# Reshaping a minibinder for a viral Holliday junction resolvase

The target is a viral Holliday junction resolvase.

Target sequence: MSNAAAAKGTRFETSIVKKLTELTGIKYIRVPLSGASTFAKGDIMIDLRSGKMSNYCIECKSYADDQITGNLLYPGGQVFDQWLEQTFRQATNMSSKPMLIFKKDRGKPIVALDFEVPEVVNQMRVTRKTGTVYLYLFDDVMPLIKDTLYK

Starting binder sequence: DKAAEKAFADYIEDFTLEDLAKALPVLLEQKKKALPDAAKDTQTQMTLTLEEVERKGGDPGGYLKAAEAILKASQ

Modelled complex:
Amino acid sequence: MSNAAAAKGTRFETSIVKKLTELTGIKYIRVPLSGASTFAKGDIMIDLRSGKMSNYCIECKSYADDQITGNLLYPGGQVFDQWLEQTFRQATNMSSKPMLIFKKDRGKPIVALDFEVPEVVNQMRVTRKTGTVYLYLFDDVMPLIKDTLYK
Amino acid sequence: DKAAEKAFADYIEDFTLEDLAKALPVLLEQKKKALPDAAKDTQTQMTLTLEEVERKGGDPGGYLKAAEAILKASQ
């Protein structure tokens, strides 16, 4: 990963940390050196000093090129499928629910969940052999599920 | 991974006793969920340590022992 790509990913993660903290009133942080610790998988976690446990393993992807296109109608093999595989694997390793948050440059954050939130009409459903994910704008879905984010 | 272990150790290095008391139950629960077979020895050590801290009203030695046990079990 180039230094510019890493910096963009860090800025995106930092922005999501801020949004989640503001939404819940609970301090979120970036996982220290994400993806490598036995205590923390994913990119974003709840600060352990809060005493709250996250129900989700949260992955963040920032991208420049069109990755969410009509090509998602093809069976597997897309970059989006790689993101999902990583997210589900890490969530399984933590026995947590998967949450993938991604953003195109200059776009708004989008959340992929493995369950439907029917109150949010603007959604995309992406069906794979391994299961179905539902895509929502972060700002549309997160206020509705915010009380399920932690325990 | 040594770099990830160091980053996590650095993260908790300046936790206060109050911070550790809040963090340890979360870390134990995560360990039990992620590695249930390996967690039994860790759970026993943490339970004994948490019981000691509770009995002594937040004794600093008990909190430090719990933190050390969790870090060792995570390796």
């Amino acid at each position: 990963m180039s230094n510019a790509a890493a910096a963009k990913g860090t800025r995106f993660e930092t922005s999501i940390v801020k949004k989640l903290t503001e939404l819940t009133g609970i301090k979120y942080i970036r996982v220290p050196l994400s993806g490598a610790s036995t205590f923390a998988k994913g990119d974003i976690m709840i600060d352990l000093r809060s005493g709250k446990m996250s129900n989700y393993c949260i992955e963040c992807k920032s991208y420049a090129d069109d990755q969410i296109t009509g090509n998602l109608l093809y069976p597997g093999g897309q970059v989006f499928d790689q993101w999902l595989e990583q997210t589900f694997r890490q969530a399984t390793n933590m026995s947590s629910k998967p949450m993938l948050i991604f953003k195109k440059d200059r776009g708004k954050p989008i959340v992929a969940l493995d369950f439907e939130v029917p109150e949010v009409v603007n959604q995309m459903r992406v069906t794979r052999k391994t299961g179905t994910v539902y895509l929502y704008l972060f700002d549309d879905v997160m206020p509705l599920i915010k009380d399920t984010l932690y325990k | 991974d040594k770099a990830a272990e160091k980053a996590f150790a650095d993260y908790i290095e300046d936790f206060t006793l109050e911070d550790l008391a809040k963090a340890l139950p979360v870390l134990l629960e995560q360990k039990k969920k992620a590695l249930p077979d390996a967690a039994k020895d860790t759970q026993t050590q943490m339970t004994l340590t948490l019981e000691e801290v509770e009995r002594k009203g937040g004794d600093p030695g008990g909190y430090l022992k719990a933190a050390e046990a969790i870090l060792k079990a995570s390796q």

All structures and outcomes described here are computed predictions, and none comes from a binding experiment.

## Round 1: F8D and K33H

Binder F8, in helix 1, rests against target F39 and L48. Binder K33, in helix 2, touches target M53 and S95, and its backbone hydrogen-bonds to S95.

With both swapped, predicted binding is far weaker, and the starting design remains the baseline, the best design so far. The variant cannot be placed reliably on the target. Putting a charged aspartate against hydrophobic side chains is a likely cause, though K33H may contribute.

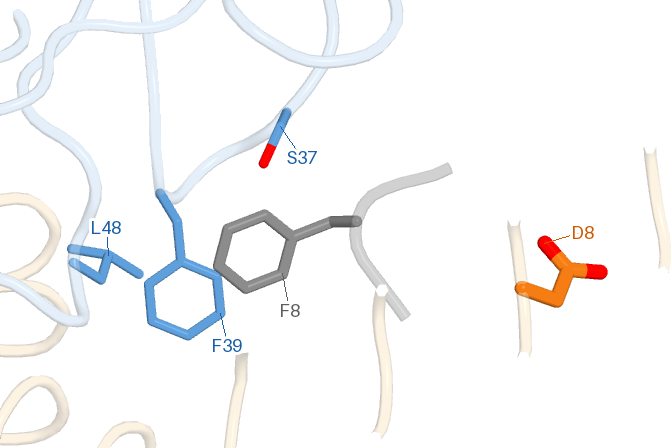
F8D overlaid on the baseline pose near target S37, F39 and L48, with the old side chain gray, the new one orange and target residues blue. In every panel, a dashed line is a polar contact in that particular model; a bond that most other predictions lack is treated as absent in the text.

## Round 2: F15E and Q30A

F15, in the binder's first loop, lies against target L48 and R49, while Q30 in helix 2 only grazes target F39, M53 and M94.

The calculation strongly disfavors the pair and finds no dependable binding arrangement. Glutamate might seem a good partner for arginine, but the ring is probably more useful for covering leucine and arginine's hydrocarbon stem.

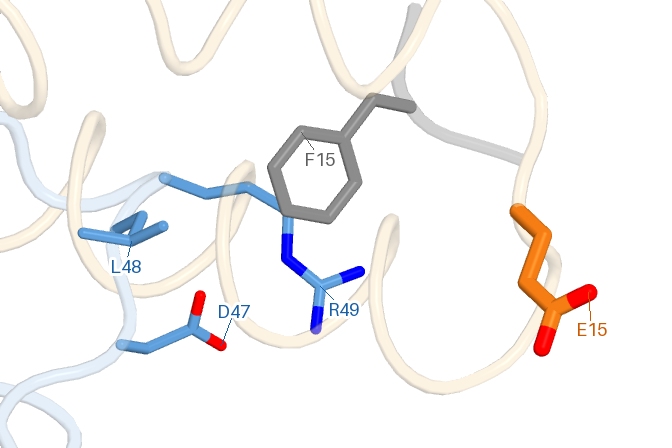
F15E overlaid on the baseline pose beside target D47, L48 and R49.

## Round 3: Y11D and A34V

Binder Y11, in helix 1, contacts target I29, P32 and L48 and hydrogen-bonds to D47 and the L48 backbone. Binder loop residue A34 brushes target N93 and S95.

Predicted binding is much weaker, with the binder's position left uncertain. Aspartate likely lacks both the surface and the reach to replace tyrosine, and it may repel target D47.

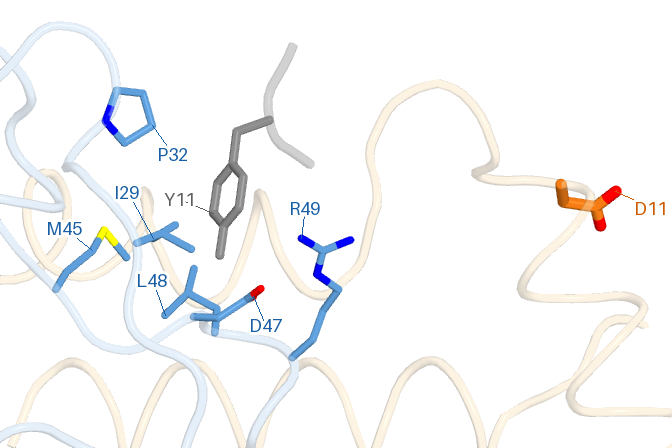
Y11D overlaid on the baseline pose among target I29, P32, D47 and L48.

## Round 4: V26W and K33Q

Both swaps fall in binder helix 2, where V26 meets target L48, G51 and M53, and K33 meets target M53 and S95.

The modelled interface deteriorates. W26 reaches target F39, A40, M45, L48 and M53 but leaves G51, and Q33 retains only a hydrogen bond to target S95. Binder helix 1 gains contacts, while binder L27 loses target F39. The bulky ring may disturb the fit, or the lysine may be missed. Touching more residues does not guarantee a better design.

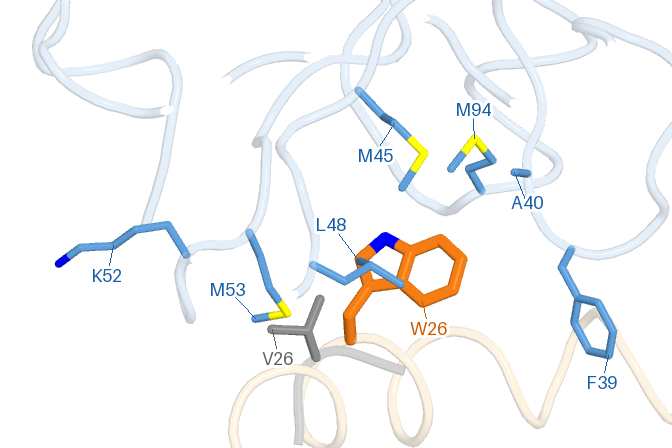
V26W with target F39, A40, M45, L48 and M53.

## Round 5: A7Y and K22Q

Binder A7, in helix 1, sits against target P32, and K22 in helix 2 lies along target R49.

This variant is heavily disfavored by the calculation, and no convincing complex emerges. Tyrosine may be too large for the space alanine occupies, although losing the long lysine could also matter.

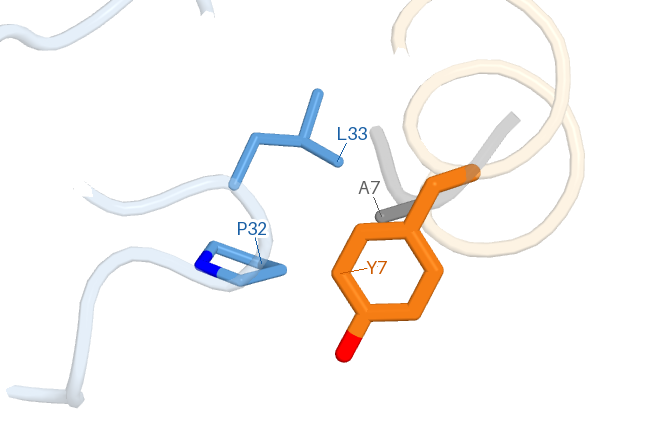
A7Y beside target P32 and L33.

## Round 6: L27P and L71R

L27, in binder helix 2, contacts target F39 and L48. L71, in helix 4, makes only glancing contact with target F39.

Predicted binding weakens sharply, and the binder has no trustworthy placement. Proline cannot donate a backbone hydrogen bond, so it plausibly disrupts a helix that supplies much of the interface.

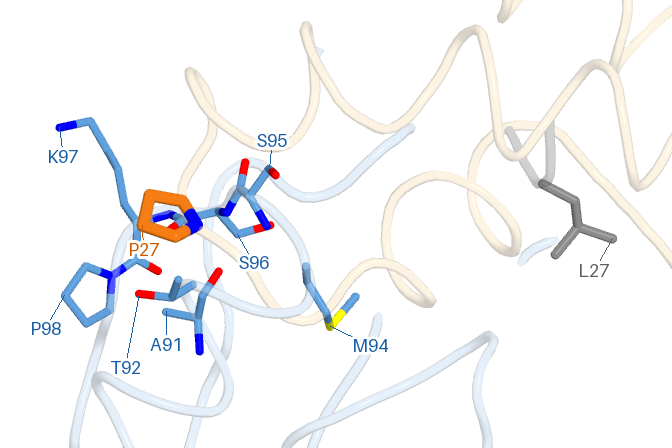
L27P overlaid on the baseline pose, with target residues including T92, M94, S95 and S96.

## Round 7: F8L and D37E

Binder F8 contacts target F39 and L48, whereas D37, in helix 3, has no consistent partner on the target.

Predicted binding is stronger, and both swaps enter the baseline. L8 keeps target F39 but gives up L48, and E37 still has no stable contact. Leucine preserves the hydrophobic character that aspartate removes, but the contacts do not explain the gain or show which swap produces it.

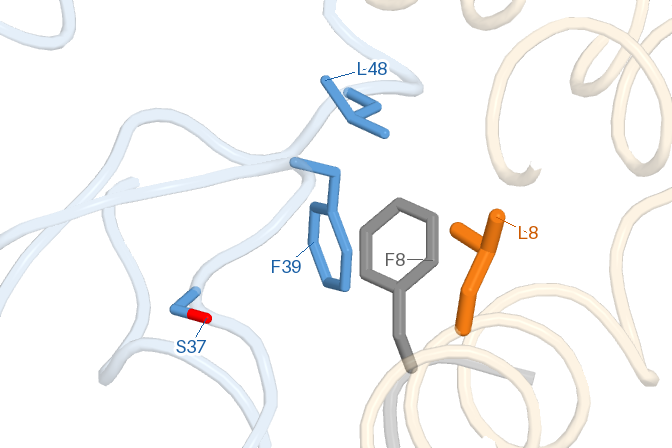
F8L near target S37, F39 and L48.

## Round 8: A4T and K33H

In the new baseline, binder A4 in helix 1 touches target T38. Binder K33 contacts target M53, hydrogen-bonds with S95 and sits near the like-charged K151.

The modelled interface deteriorates badly. T4 only skims target L33 and A36 through F39. H33 still touches target S95 but loses the hydrogen bonds and M53. Those losses may outweigh any relief from charge repulsion, and branched threonine may fit poorly too.

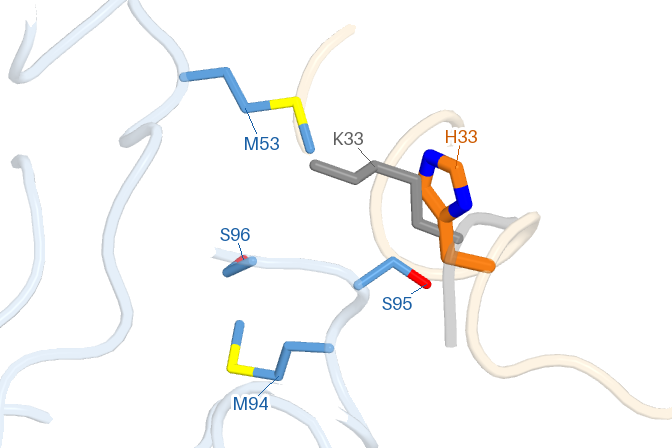
K33H with target M53, M94, S95 and S96.

## Round 9: E13K and D19E

Binder E13, in helix 1, makes no lasting target contact. D19, in helix 2, rests against target R49.

The calculation disfavors this combination. K13 gains no partner and E19 keeps target R49, while binder V26 loses a contact with target K52. Little here explains the decline, though a small shift in fit is possible.

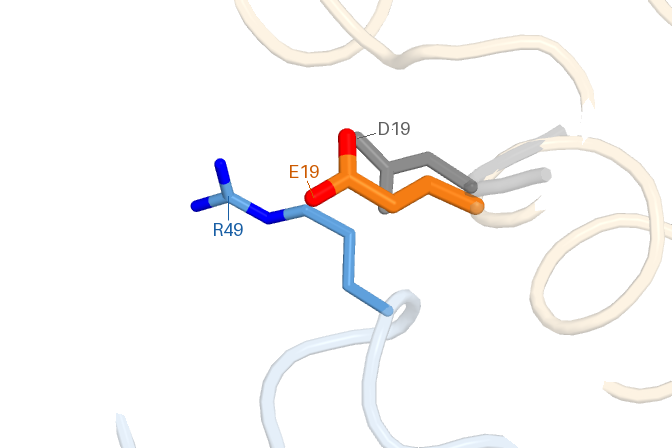
D19E beside target R49.

## Round 10: F15E and K31L

Binder F15 now leans on target R49, and K31 in helix 2 has no regular target contact.

Predicted binding is far weaker, with no reliable docking. F15E has now fared badly alongside two different swaps, strengthening the inference that glutamate cannot stand in for this ring.

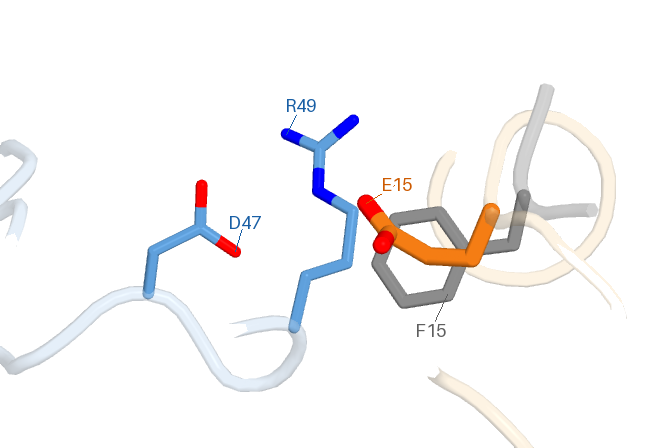
F15E overlaid on the baseline pose near target D47 and R49.

## Round 11: L8K and L71N

Binder L8 contacts target F39, while binder L71 just brushes target T38.

The pair is strongly disfavored by the calculation, which cannot settle on a bound position. Variants with either charge at binder position 8 have now done poorly, suggesting that target F39 needs a nonpolar neighbor there. L71N could also destabilize the binder's helix 4.

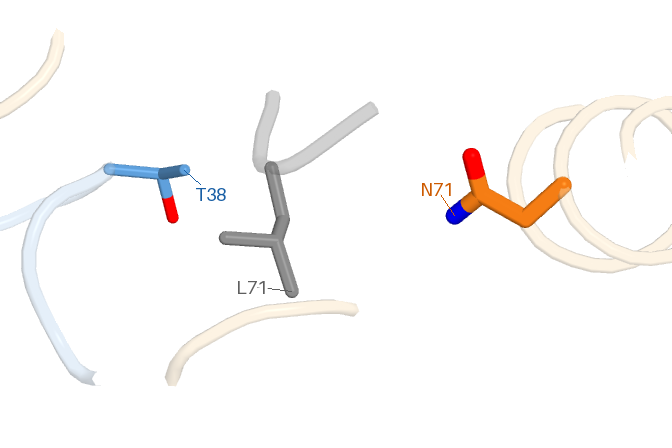
L71N overlaid on the baseline pose near target T38.

## Round 12: A21M and I70K

Neither binder A21, in helix 2, nor I70, in helix 4, consistently touches the target in the baseline, although I70 meets target F39 in the starting design.

The modelled interface improves greatly, and this variant becomes the baseline. Neither new side chain makes a stable target contact, but the binder shifts. Its Y11 settles against target D47, its F15 and L27 gain target L48, and its K33 is no longer close to target K151. The benefit therefore seems indirect, perhaps arising from how the helices sit together, and cannot be assigned to either swap alone.

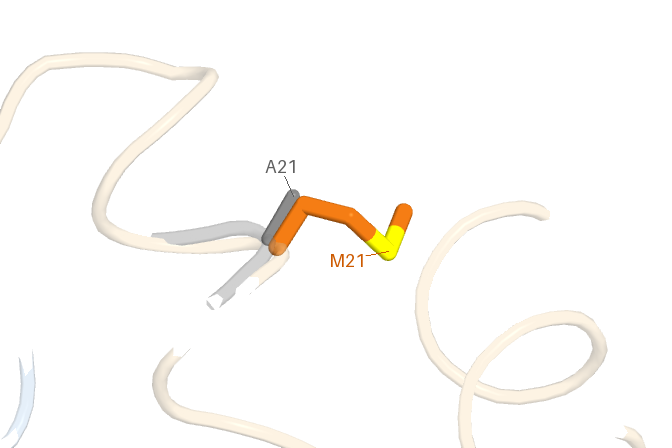
A21M, with no target residue near enough to be drawn.

## Round 13: A7I and L27I

In this pose, binder A7 touches target L33 and binder L27 touches target L48.

Predicted binding becomes much weaker. I7 contacts target P32 and L33, and I27 keeps target L48. In binder helix 3, however, A38 loses target N93 and Q45 loses its hydrogen bond to the target F39 backbone. Extra bulk at position 7 may tilt the binder, which would agree with round 5, but isoleucine's branching at position 27 could also interfere.

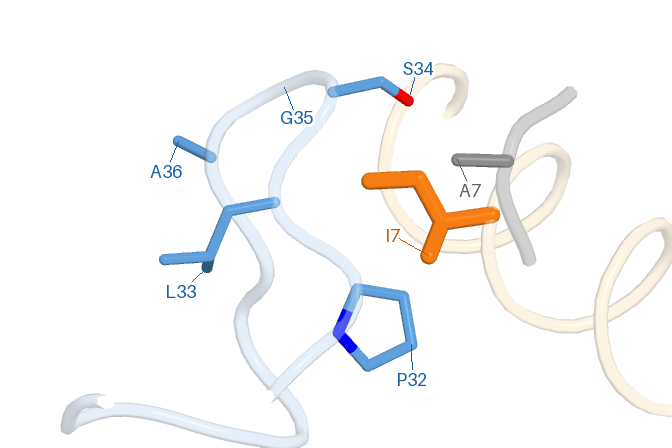
A7I beside target P32 through A36.

## Round 14: K33N and E37Q

Binder K33 lies against target M53 and S95 and hydrogen-bonds with S95 and S96. Binder E37 has no persistent contact.

Predicted binding is about the same, so the baseline stays. N33 keeps only the bond from its backbone to target S95. Binder Y11 fits less closely against target D47, and binder Q30 loses target M53. Lysine thus appears dispensable in this pose. The backbone bond may matter more, since it is absent from the poorer variants of rounds 4 and 8.

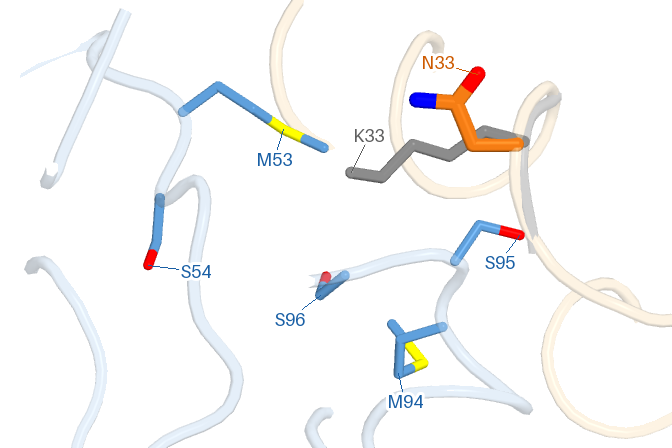
K33N with target M53, S54, M94, S95 and S96.

## Round 15: E13K and D19E

These swaps return on the current baseline, where binder E13 still lacks a target partner and binder D19 touches target R49.

The calculation has no clear preference, and neither swap is kept. K13 stays free of the target, E19 retains target R49, and binder Y11 loosens against target D47. The contrast with round 9 suggests that a swap's cost depends on the surrounding design.

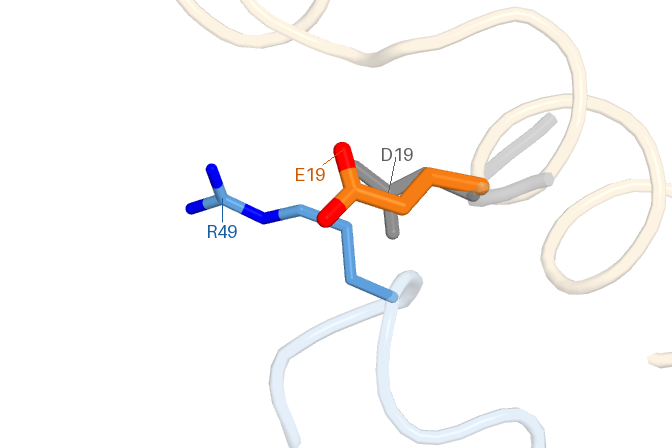
D19E next to target R49.

## Round 16: V26L and D41E

Binder V26 nestles against target L48, G51 and M53. Binder D41, in helix 3, touches target F39 and forms a salt bridge with target K41.

The modelled interface deteriorates severely. L26 adds target K52, but E41 loses both partners. Binder D14 gains a salt bridge to target R49, while binder Y11, F15 and K22 lose close contact with target D47, L48 and R49, respectively. Each swap adds just one carbon, apparently enough in combination to unsettle the fit.

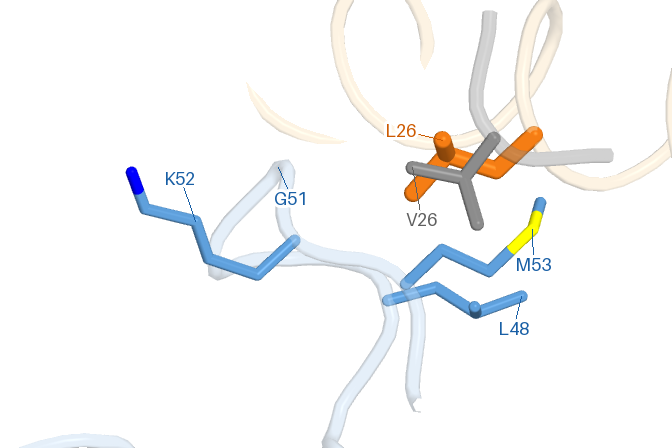
V26L among target L48, G51, K52 and M53.

## Round 17: D14N and D41A

Binder loop residue D14 lightly touches target R49, and binder D41 engages target F39 and K41.

Predicted binding is essentially unchanged, and the baseline stands. N14 has no stable contact, and A41 keeps target F39 without the salt bridge. Binder L8 gains target P32, binder Y11 eases off target D47, and binder Q45 loses its bond to the target F39 backbone. The salt bridge looks optional, so round 16 more likely suffers from the larger residue at position 26 or from position 41 losing target F39.

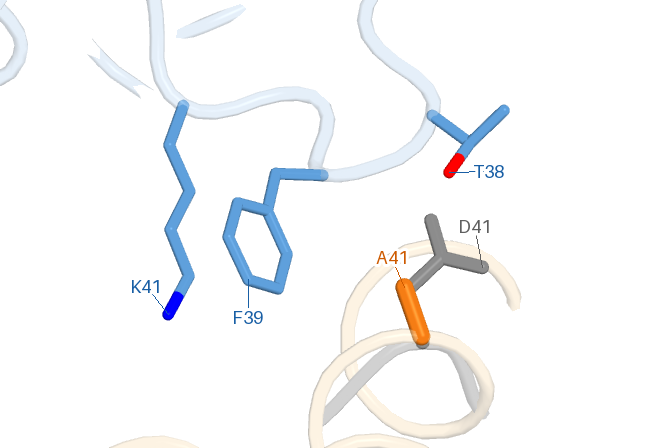
D41A with target T38, F39 and K41.

## What this target wants from a binder

The best design comes from round 12 and carries F8L, A21M, D37E and I70K. Its interface is confidently modelled, and its predicted binding is far stronger than that of the starting design.

Final sequence: DKAAEKALADYIEDFTLEDLMKALPVLLEQKKKALPEAAKDTQTQMTLTLEEVERKGGDPGGYLKAAEAKLKASQ

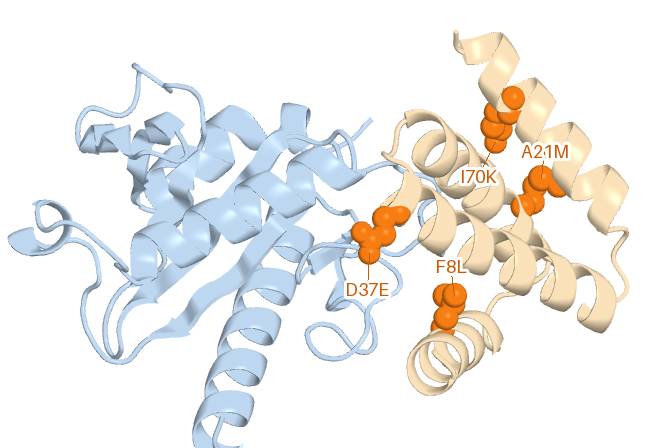
The final complex, with the target pale blue, the binder pale orange and side chains that differ from the start as orange spheres.

The predictions favor a hydrophobic face against target L48, built from binder Y11, F15, A23, V26 and L27, with a nonpolar residue such as leucine at position 8 against target F39. Tyrosine suits position 11 because it also hydrogen-bonds to target D47 and the L48 backbone. Around this core, binder D19 and K22 flank target R49, and the backbones of binder K33 and L35 bond to target S95 and N93. Asparagine at binder position 33 and alanine at 41 appear tolerated, and M21 with K70 is favored without stable target contact.

Because the swaps come in pairs, individual preferences remain inferences. The predictions favor keeping binder position 7 small and position 26 valine-sized, and avoiding charge at 8, acidic residues at 11 and 15, histidine at 33 and proline within helix 2.